# Mutating a minibinder against a sigma-70 factor

The target is an RNA polymerase sigma-70 factor from Bacteroidales, or possibly one domain of it.

Target sequence: MTEPFDLKSFNKFYTDYHPRFIRFANTYVRDISIAEDITTEAFMTCWENRANMEPGSNVRAYVLTIIKNKCLNHLQHKRIQIKTLDNIQDIAHWELNVRITTLSACDPEEVFSVEIENIINQTLAALPERTLEVFKMSRYENKTHKEIADALNITTKGVEFHITKALTQLRSGLKDYMSVFLAFFSI

Starting binder sequence: EIKEVKKLFESGNKSKAYIKVFMYLIEAEENGEIDKEELKEFLELLKENGGFTALIKKFEPILER

Predicted complex (target, then binder):
């Protein structure tokens, strides 16, 4: 049986998805150090178990499932700590419950389905050329707004406008799949 | 290699720095080519920049072998 990954394909997968998965985790745990640790553990688990994976497996959903479960475990421990100590931060407790509920509803297999991929690709293809260029530099090339502004000779406010415009269109295209939108495009 | 990672940390590009360190270590481990002195330098750099606990926990024990 041939492994689904060699080092080259794993490198591409890791490089392409590492920033997105950290953003996903950080949306829920709100601690970049914890988000980085969870994401790293998920990718290491994926690499270590590669021999047990079938060719054509949805490896993106596999990694996201590990990240989702680790984030849920973290949030549930945090909820217990808050409840035990007091009191009274009703807003904080409510906000934490919203994060747990929203994350629990996320279906990683749906997030990486062909249907969702088609919606995203159609939406991106319909964006104005400059808006698409800015969005790709931000989300796929991981450039900061300042780096994008300098490269395109526009202001950082102009970069923010294009990113907001792209995210608005993606939200509209994914309106029936808001858990997917929140997983990768909010914030 | 470590110079490049240091430059990425200095520019605030922690995400790209993480990617380079992680892939270097995975590739070196797969090829059986982990240089303990180089590994020690990478681990120290990760510790200086904070976080990375999972990566450090995975590879730091190799220095003891």
């Amino acid at each position: 049986m041939t492994e689904p990954f060699d080092l080259k394909s794993f490198n591409k997968f890791y490089t392409d998805y590492h920033p997105r998965f950290i953003r996903f985790a950080n949306t829920y745990v709100r601690d970049i150090s914890i988000a980085e640790d969870i994401t790293t553990e998920a990718f290491m688990t994926c690499w270590e178990n590669r021999a047990n994976m079938e060719p054509g497996s949805n490896v993106r959903a596999y990694v996201l499932t590990i990240i989702k479960n680790k984030c849920l475990n973290h949030l549930q421990h945090k909820r217990i700590q808050i409840k035990t100590l007091d009191n009274i931060q009703d807003i904080a407790h409510w906000e934490l419950n919203v994060r747990i509920t929203t994350l629990s509803a996320c279906d990683p297999e749906e997030v990486f389905s062909v249907e969702i991929e088609n919606i995203i690709n159609q939406t991106l293809a319909a964006l104005p050329e400059r808006t698409l260029e800015v969005f790709k530099m931000s989300r796929y090339e991981n450039k900061t707004h300042k780096e994008i502004a300098d490269a395109l000779n526009i202001t950082t406010k102009g970069v923010e406008f294009h990113i907001t415009k792209a995210l608005t269109q993606l939200r509209s295209g994914l309106k029936d799949y808001m858990s997917v939108f929140l997983a990768f495009f909010s914030i | 290699e470590i110079k490049e990672v240091k430059k990425l940390f200095e520019s605030g590009n922690k995400s790209k720095a993480y990617i380079k360190v992680f892939m270097y270590l995975i590739e070196a481990e797969e090829n059986g080519e982990i240089d303990k002195e180089e590994l020690k330098e990478f681990l120290e750099l990760l510790k200086e920049n904070g976080g990375f606990t999972a990566l450090i926990k995975k590879f730091e024990p190799i220095l003891e072998r």

Every structure and every effect on binding described here comes from computational prediction, and none is measured.

## 1. Position 22

Is the binder mutation p.Phe22Trp expected to keep, gain or lose binding? It is likely to lose binding, so the starting design remains the parent, the one on which mutations are made.

Phe22, on binder helix 2, sits among the target's Phe10, Tyr14, Thr40 and Met44. With tryptophan there, the binder cannot be placed reliably, perhaps because the double ring is too large for the space.

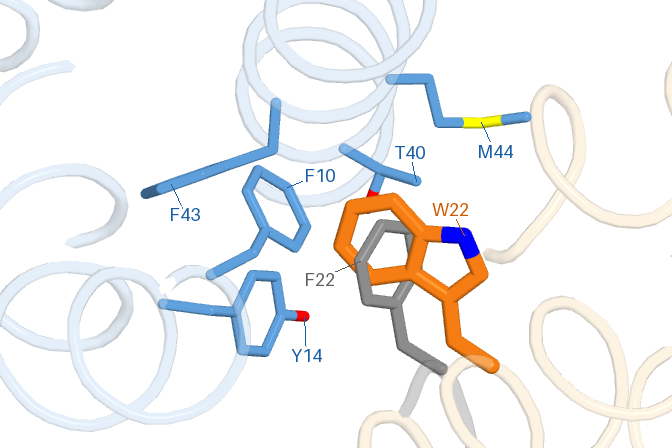
The p.Phe22Trp site, with the old side chain gray, the new one orange, and target Phe10, Tyr14, Thr40, Phe43 and Met44 blue. These views use one predicted model apiece and draw its polar contacts as dashes; the description keeps to bonds found in a majority of the models.

## 2. Positions 22, 23 and 30

Would you keep p.Phe22Tyr/p.Met23Trp/p.Glu30Trp or drop it? Drop it; predicted binding suffers.

Along the parent's helix 2, Met23 lies against target Phe10, Asn11 and Tyr14, while Glu30 meets target Leu7 and Trp47 and forms a salt bridge with Arg50. This design removes that charge, adds bulk and puts a hydroxyl on ring 22. No dependable complex emerges, and any of these changes could be responsible.

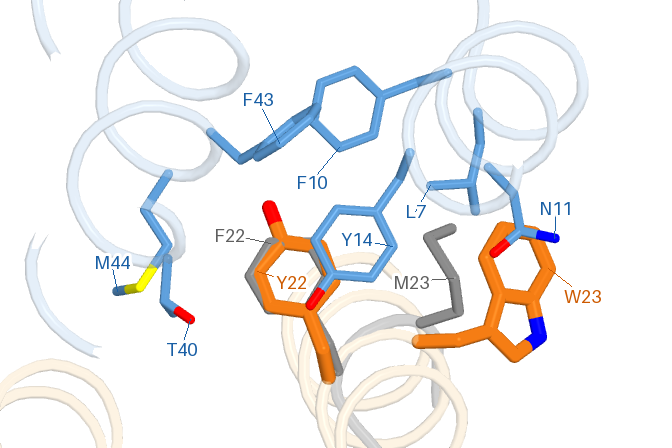
The p.Phe22Tyr/p.Met23Trp mutations beside target Phe10, Asn11, Tyr14 and Met44.

## 3. Positions 23, 31 and 55

Is p.Met23Ser/p.Asn31Met/p.Leu55Phe favourable or unfavourable for binding? Unfavourable, by prediction, and the parent stays.

Binder Asn31 on helix 2 only grazes target Leu7, as Leu55 on helix 4 does target Thr40. Met23 is more involved, so shortening it to serine is a reasonable suspect, but the binder's placement is uncertain and this design cannot separate the mutations.

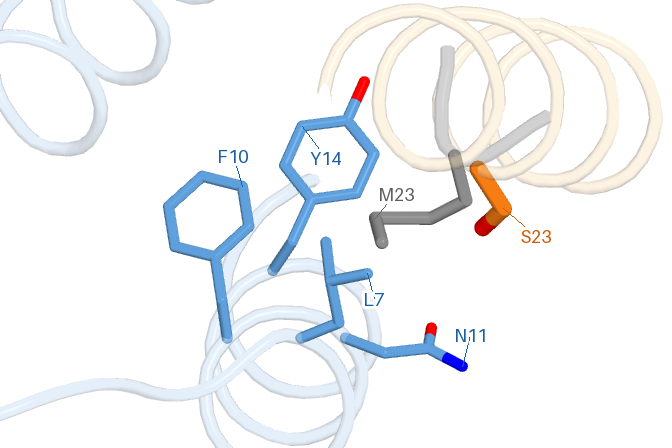
The p.Met23Ser mutation, laid onto the parent's pose, with target Leu7, Phe10, Asn11 and Tyr14.

## 4. Positions 15, 23 and 52

Does p.Ser15Tyr/p.Met23Phe/p.Phe52Lys leave binding intact? No, it is predicted to impair binding, so we discard it.

Binder Ser15 on helix 2 brushes target His18, and Phe52, in a loop, skims target Glu36 and Asp37. Lysine might seem suited to those acids, and phenylalanine to the aromatic neighbours of Met23. Without a trustworthy model of the complex, the contacts cannot explain the loss.

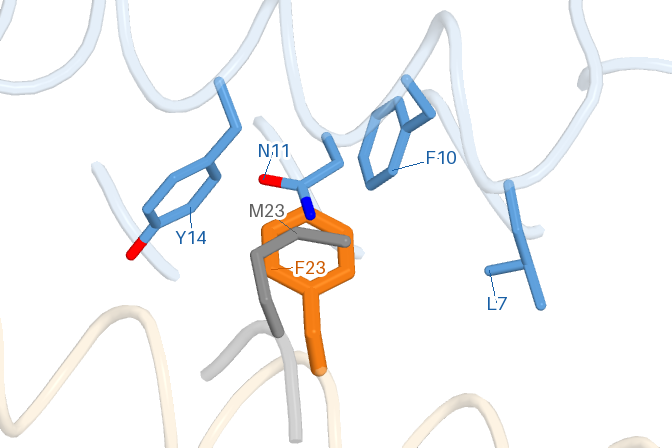
The p.Met23Phe mutation among target Leu7, Phe10, Asn11 and Tyr14.

## 5. Position 15

Is p.Ser15Asn likely to strengthen binding? No, it is predicted to be about neutral, and the parent is unchanged.

Asparagine reaches target Pro19 and Ile22 as well as His18, but only glancingly. Exchanging small polar side chains at this edge of the interface seems to matter little.

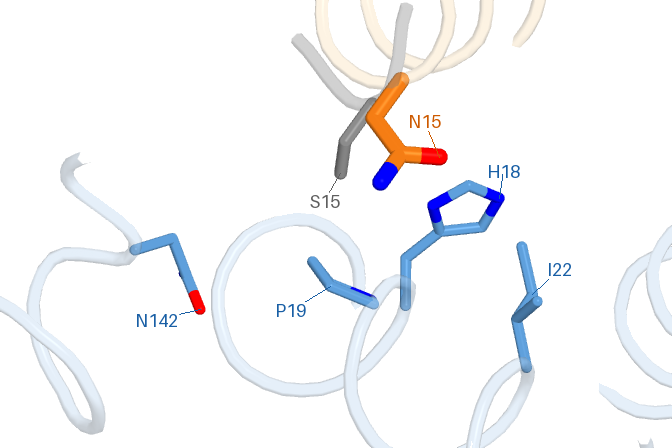
The p.Ser15Asn mutation near target His18, Pro19 and Ile22.

## 6. Position 54

Should we expect p.Ala54Met to keep, gain or lose binding? Expect a loss; alanine stays.

Ala54, on binder helix 4, nestles against target Asp37, Thr40 and Glu41, with a backbone hydrogen bond to Asp37. The methionine design finds no convincing placement, plausibly because a long side chain prevents such a close approach.

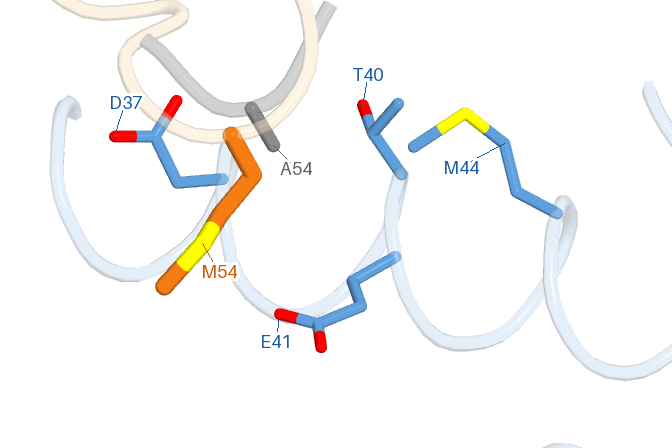
The p.Ala54Met mutation with target Asp37, Thr40, Glu41 and Met44.

## 7. Position 19

Would you keep or drop p.Ile19Lys? Keep it; predicted binding improves, and this design becomes the parent.

Ile19, on binder helix 2, rests against target Tyr14 and His18. Lysine retains the Tyr14 contact and hydrogen-bonds to target Asn11 and Thr15. It probably suits this spot because its hydrocarbon stem can lie along a ring while its amine reaches polar partners.

Elsewhere, binder Ile26 gains contact with target Leu7 and Phe10, while binder Phe22 loses target Thr40 and binder Glu30 loses target Leu7 and Trp47.

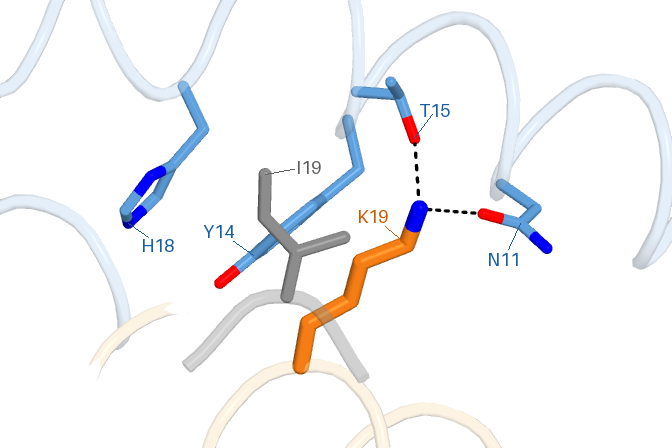
The p.Ile19Lys mutation with target Asn11, Tyr14, Thr15 and His18.

## 8. Positions 15, 19 and 23

Would you call p.Ser15Asn/p.Lys19Ile/p.Met23His favourable or unfavourable? Strongly unfavourable for predicted binding, so the parent stands.

No reliable complex is found. Isoleucine cannot make the side-chain hydrogen bonds of Lys19, and histidine brings a polar ring to where Met23 meets target Phe10. Since p.Ser15Asn alone looks neutral in design 5, these two are the likelier causes.

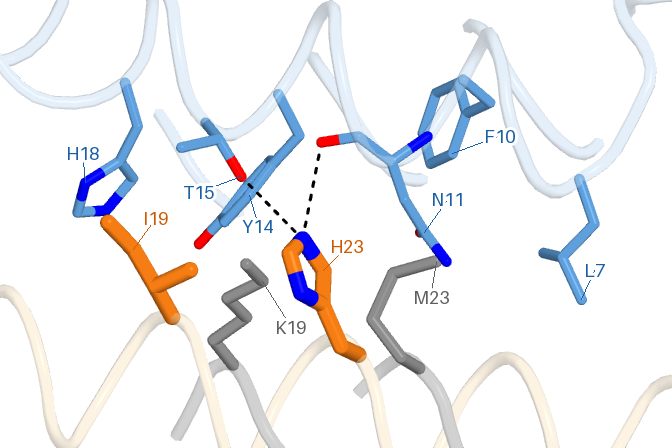
The p.Lys19Ile/p.Met23His mutations with target Phe10, Asn11, Tyr14 and Thr15.

## 9. Position 19

Does binding stay intact with p.Lys19Tyr? No, modelled binding weakens, and we retain lysine.

Tyrosine still contacts target Tyr14 and hydrogen-bonds to Asn11, but the bond to Thr15 disappears. Binder Thr53 also loses its backbone hydrogen bond to target Asp37. These losses apparently outweigh the renewed contact between binder Glu30 and target Leu7.

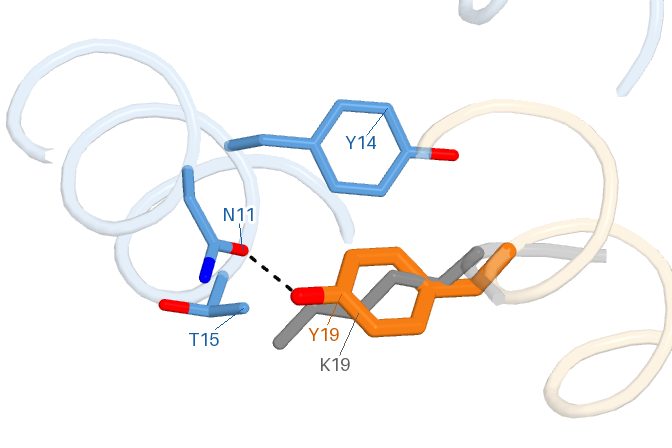
The p.Lys19Tyr mutation beside target Asn11, Tyr14 and Thr15.

## 10. Position 23

Is p.Met23Ser on its own likely to strengthen binding? No, it is predicted to weaken it greatly, and is rejected.

In this parent, Met23 lies against target Phe10 and Asn11; with serine, the binder has no well-defined placement. The mutation is now isolated, and it suggests that this position needs a substantial nonpolar side chain to cover the target's surface.

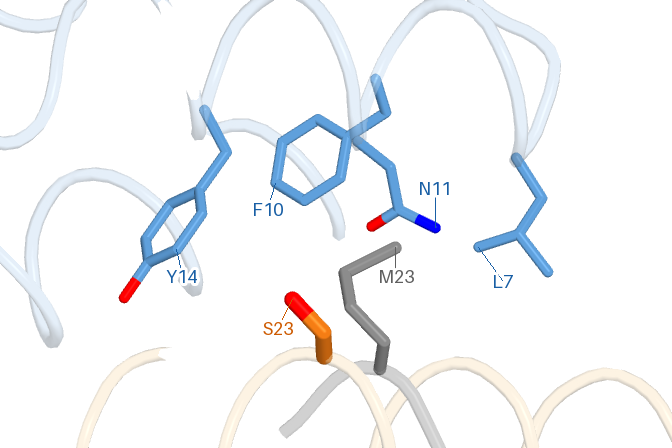
The p.Met23Ser mutation with target Leu7, Phe10, Asn11 and Tyr14.

## 11. Positions 18, 19 and 27

What do you expect of p.Tyr18Trp/p.Lys19Arg/p.Glu27Asp: binding kept, gained or lost? A large loss is predicted, so the parent remains.

On binder helix 2, Tyr18 meets target Thr40 and Glu27 meets target Leu7, while Lys19 bonds to target Asn11 and Thr15. Each mutation preserves chemical class, yet the modelled complex becomes unreliable. Length and shape seem to matter, though we cannot tell at which position.

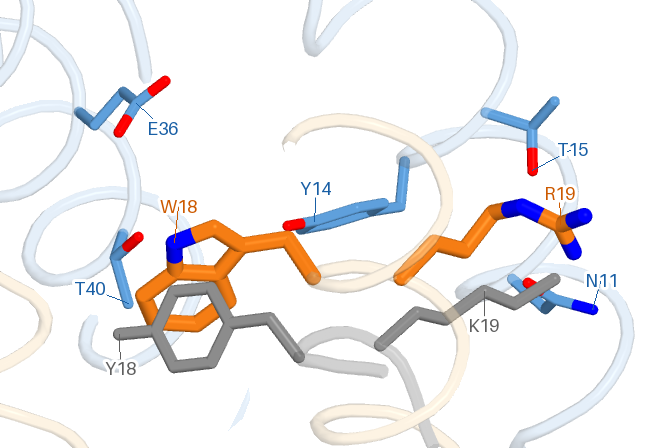
The p.Tyr18Trp/p.Lys19Arg mutations with target Asn11, Tyr14, Thr15, Glu36 and Thr40.

## 12. Position 54

Is p.Ala54Asn one to keep or to drop? Drop it; computed binding suffers.

The parent's Ala54 contacts target Thr40 and Glu41. Asparagine adds a hydrogen bond to Glu41 but gives up Thr40, and binder Thr53 loses its backbone bond to target Asp37, although binder Glu30 regains target Leu7. As with methionine, the larger side chain may hold helix 4 away from the target.

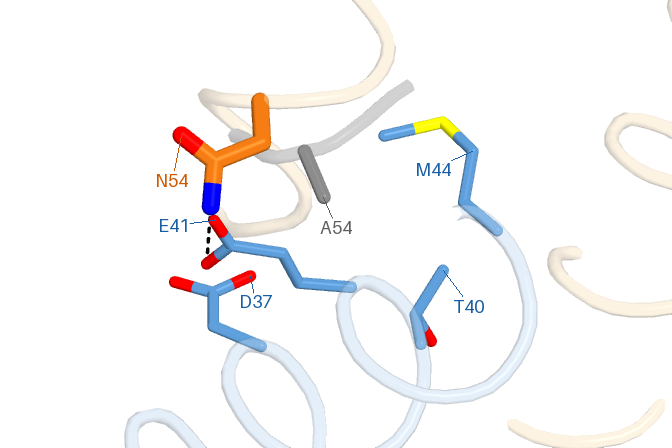
The p.Ala54Asn mutation with target Asp37, Thr40, Glu41 and Met44.

## 13. Position 52

Which is p.Phe52Gln for binding, favourable or unfavourable? It is predicted to be favourable, and Gln52 joins Lys19 in the new parent.

Before the mutation, Phe52 in the binder's loop engages target Asp37 through a backbone hydrogen bond. Glutamine instead leans against target Thr40 and hydrogen-bonds to it. A flexible amide probably fits this polar patch better than a phenyl ring does.

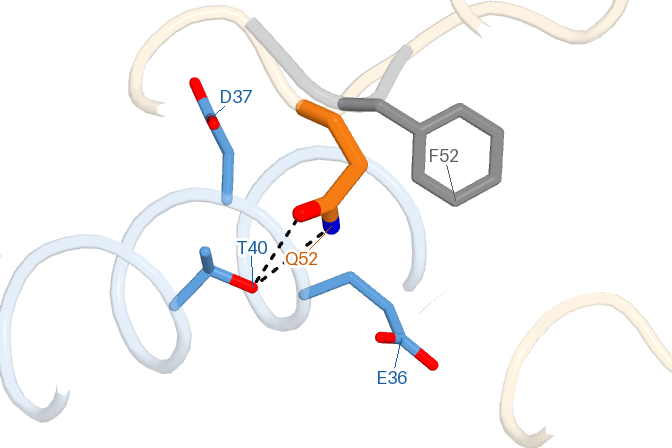
The p.Phe52Gln mutation near target Glu36, Asp37 and Thr40.

## 14. Positions 15, 23 and 26

Does p.Ser15Thr/p.Met23Phe/p.Ile26Leu leave binding intact? Yes, and it is predicted to improve it, so all three mutations are carried forward.

Each position keeps its partners. Thr15 skims target His18 and Glu36, Phe23 lies against target Phe10, Asn11 and Tyr14, and Leu26 meets target Leu7, Phe10 and Trp47. Elsewhere, binder Phe22 regains target Thr40, and binder Lys58 settles against target Glu48.

A better fit along helix 2 is plausible, but no single mutation can take the credit. Notice that p.Met23Phe also appears in design 4, so a losing combination need not condemn each of its members.

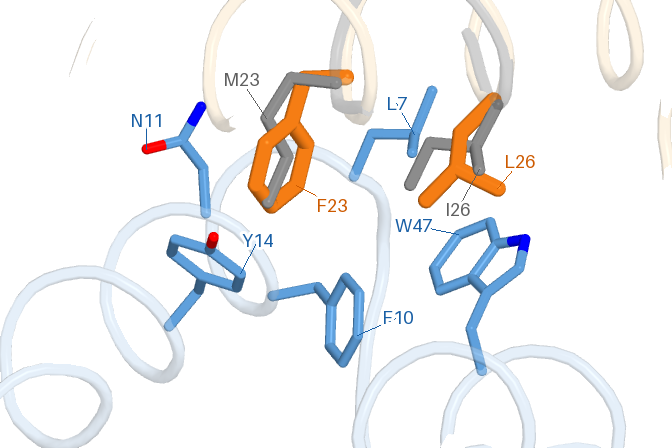
The p.Met23Phe/p.Ile26Leu mutations with target Leu7, Phe10, Asn11, Tyr14 and Trp47.

## 15. Positions 26, 27 and 58

Is stronger binding likely with p.Leu26Glu/p.Glu27Tyr/p.Lys58His? No, much weaker binding is predicted, and we keep the parent.

Glutamate puts a charge into the hydrophobic surroundings of Leu26, and tyrosine adds bulk beside target Leu7. On helix 4, a shorter, mostly neutral histidine is unlikely to reproduce the contact of Lys58 with target Met44 or its salt bridge to Glu48. Each could contribute, but the binder's placement is too uncertain to say.

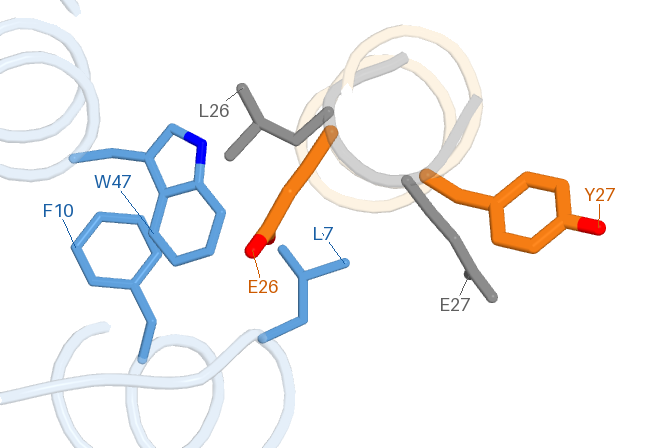
The p.Leu26Glu/p.Glu27Tyr mutations, laid onto the parent's pose, with target Leu7, Phe10 and Trp47.

## 16. Position 22

Is p.Phe22Glu expected to keep, gain or lose binding? It is expected to lose a great deal, so phenylalanine stays.

The parent's Phe22 is surrounded by target Phe10, Tyr14, Thr40, Phe43 and Met44. Glutamate yields no credible complex, probably because it removes the ring's packing and brings a charge into a largely nonpolar pocket.

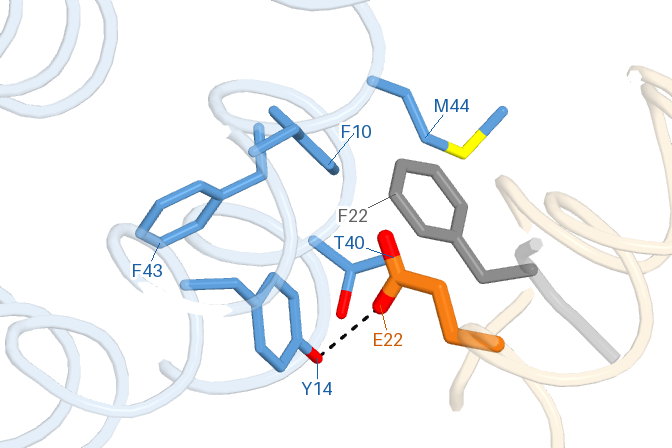
The p.Phe22Glu mutation among target Phe10, Tyr14, Thr40, Phe43 and Met44.

## What the target wants from a binder

The best overall is design 14, which carries p.Ser15Thr/p.Ile19Lys/p.Met23Phe/p.Ile26Leu/p.Phe52Gln. Its interface is confidently modelled, and its predicted binding is far better than that of the starting design.

Final binder sequence: EIKEVKKLFESGNKTKAYKKVFFYLLEAEENGEIDKEELKEFLELLKENGGQTALIKKFEPILER

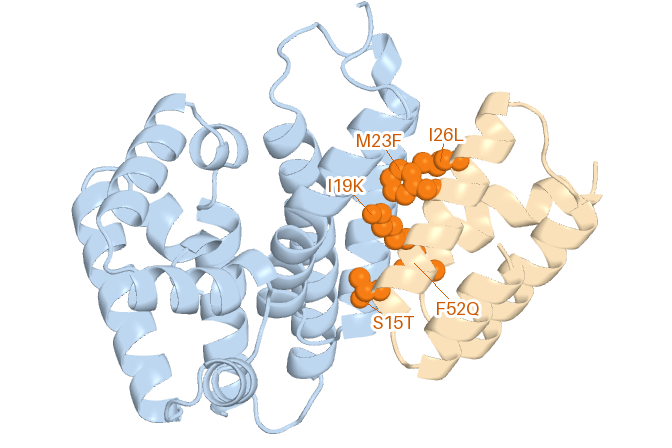
The whole final complex, with the target pale blue, the binder pale orange, and side chains that differ from the start as orange spheres.

The predictions favour a hydrophobic face on binder helix 2, with Phe22, Phe23 and Leu26 covering target Leu7, Phe10, Tyr14, Phe43, Met44 and Trp47. Around it, they favour polar groups with suitable reach: Lys19 for target Asn11 and Thr15, and Gln52 for target Thr40. A small Ala54 appears to let helix 4 approach closely, with Thr53 bonding to target Asp37. Salt bridges from binder Glu30 to target Arg50 and from binder Lys58 to target Glu48 persist, though neither is tested alone.

The predictions disfavour glutamate or tryptophan at binder position 22, serine at 23, isoleucine or tyrosine in place of Lys19, and methionine or asparagine in place of Ala54, even when the larger side chain makes a hydrogen bond of its own.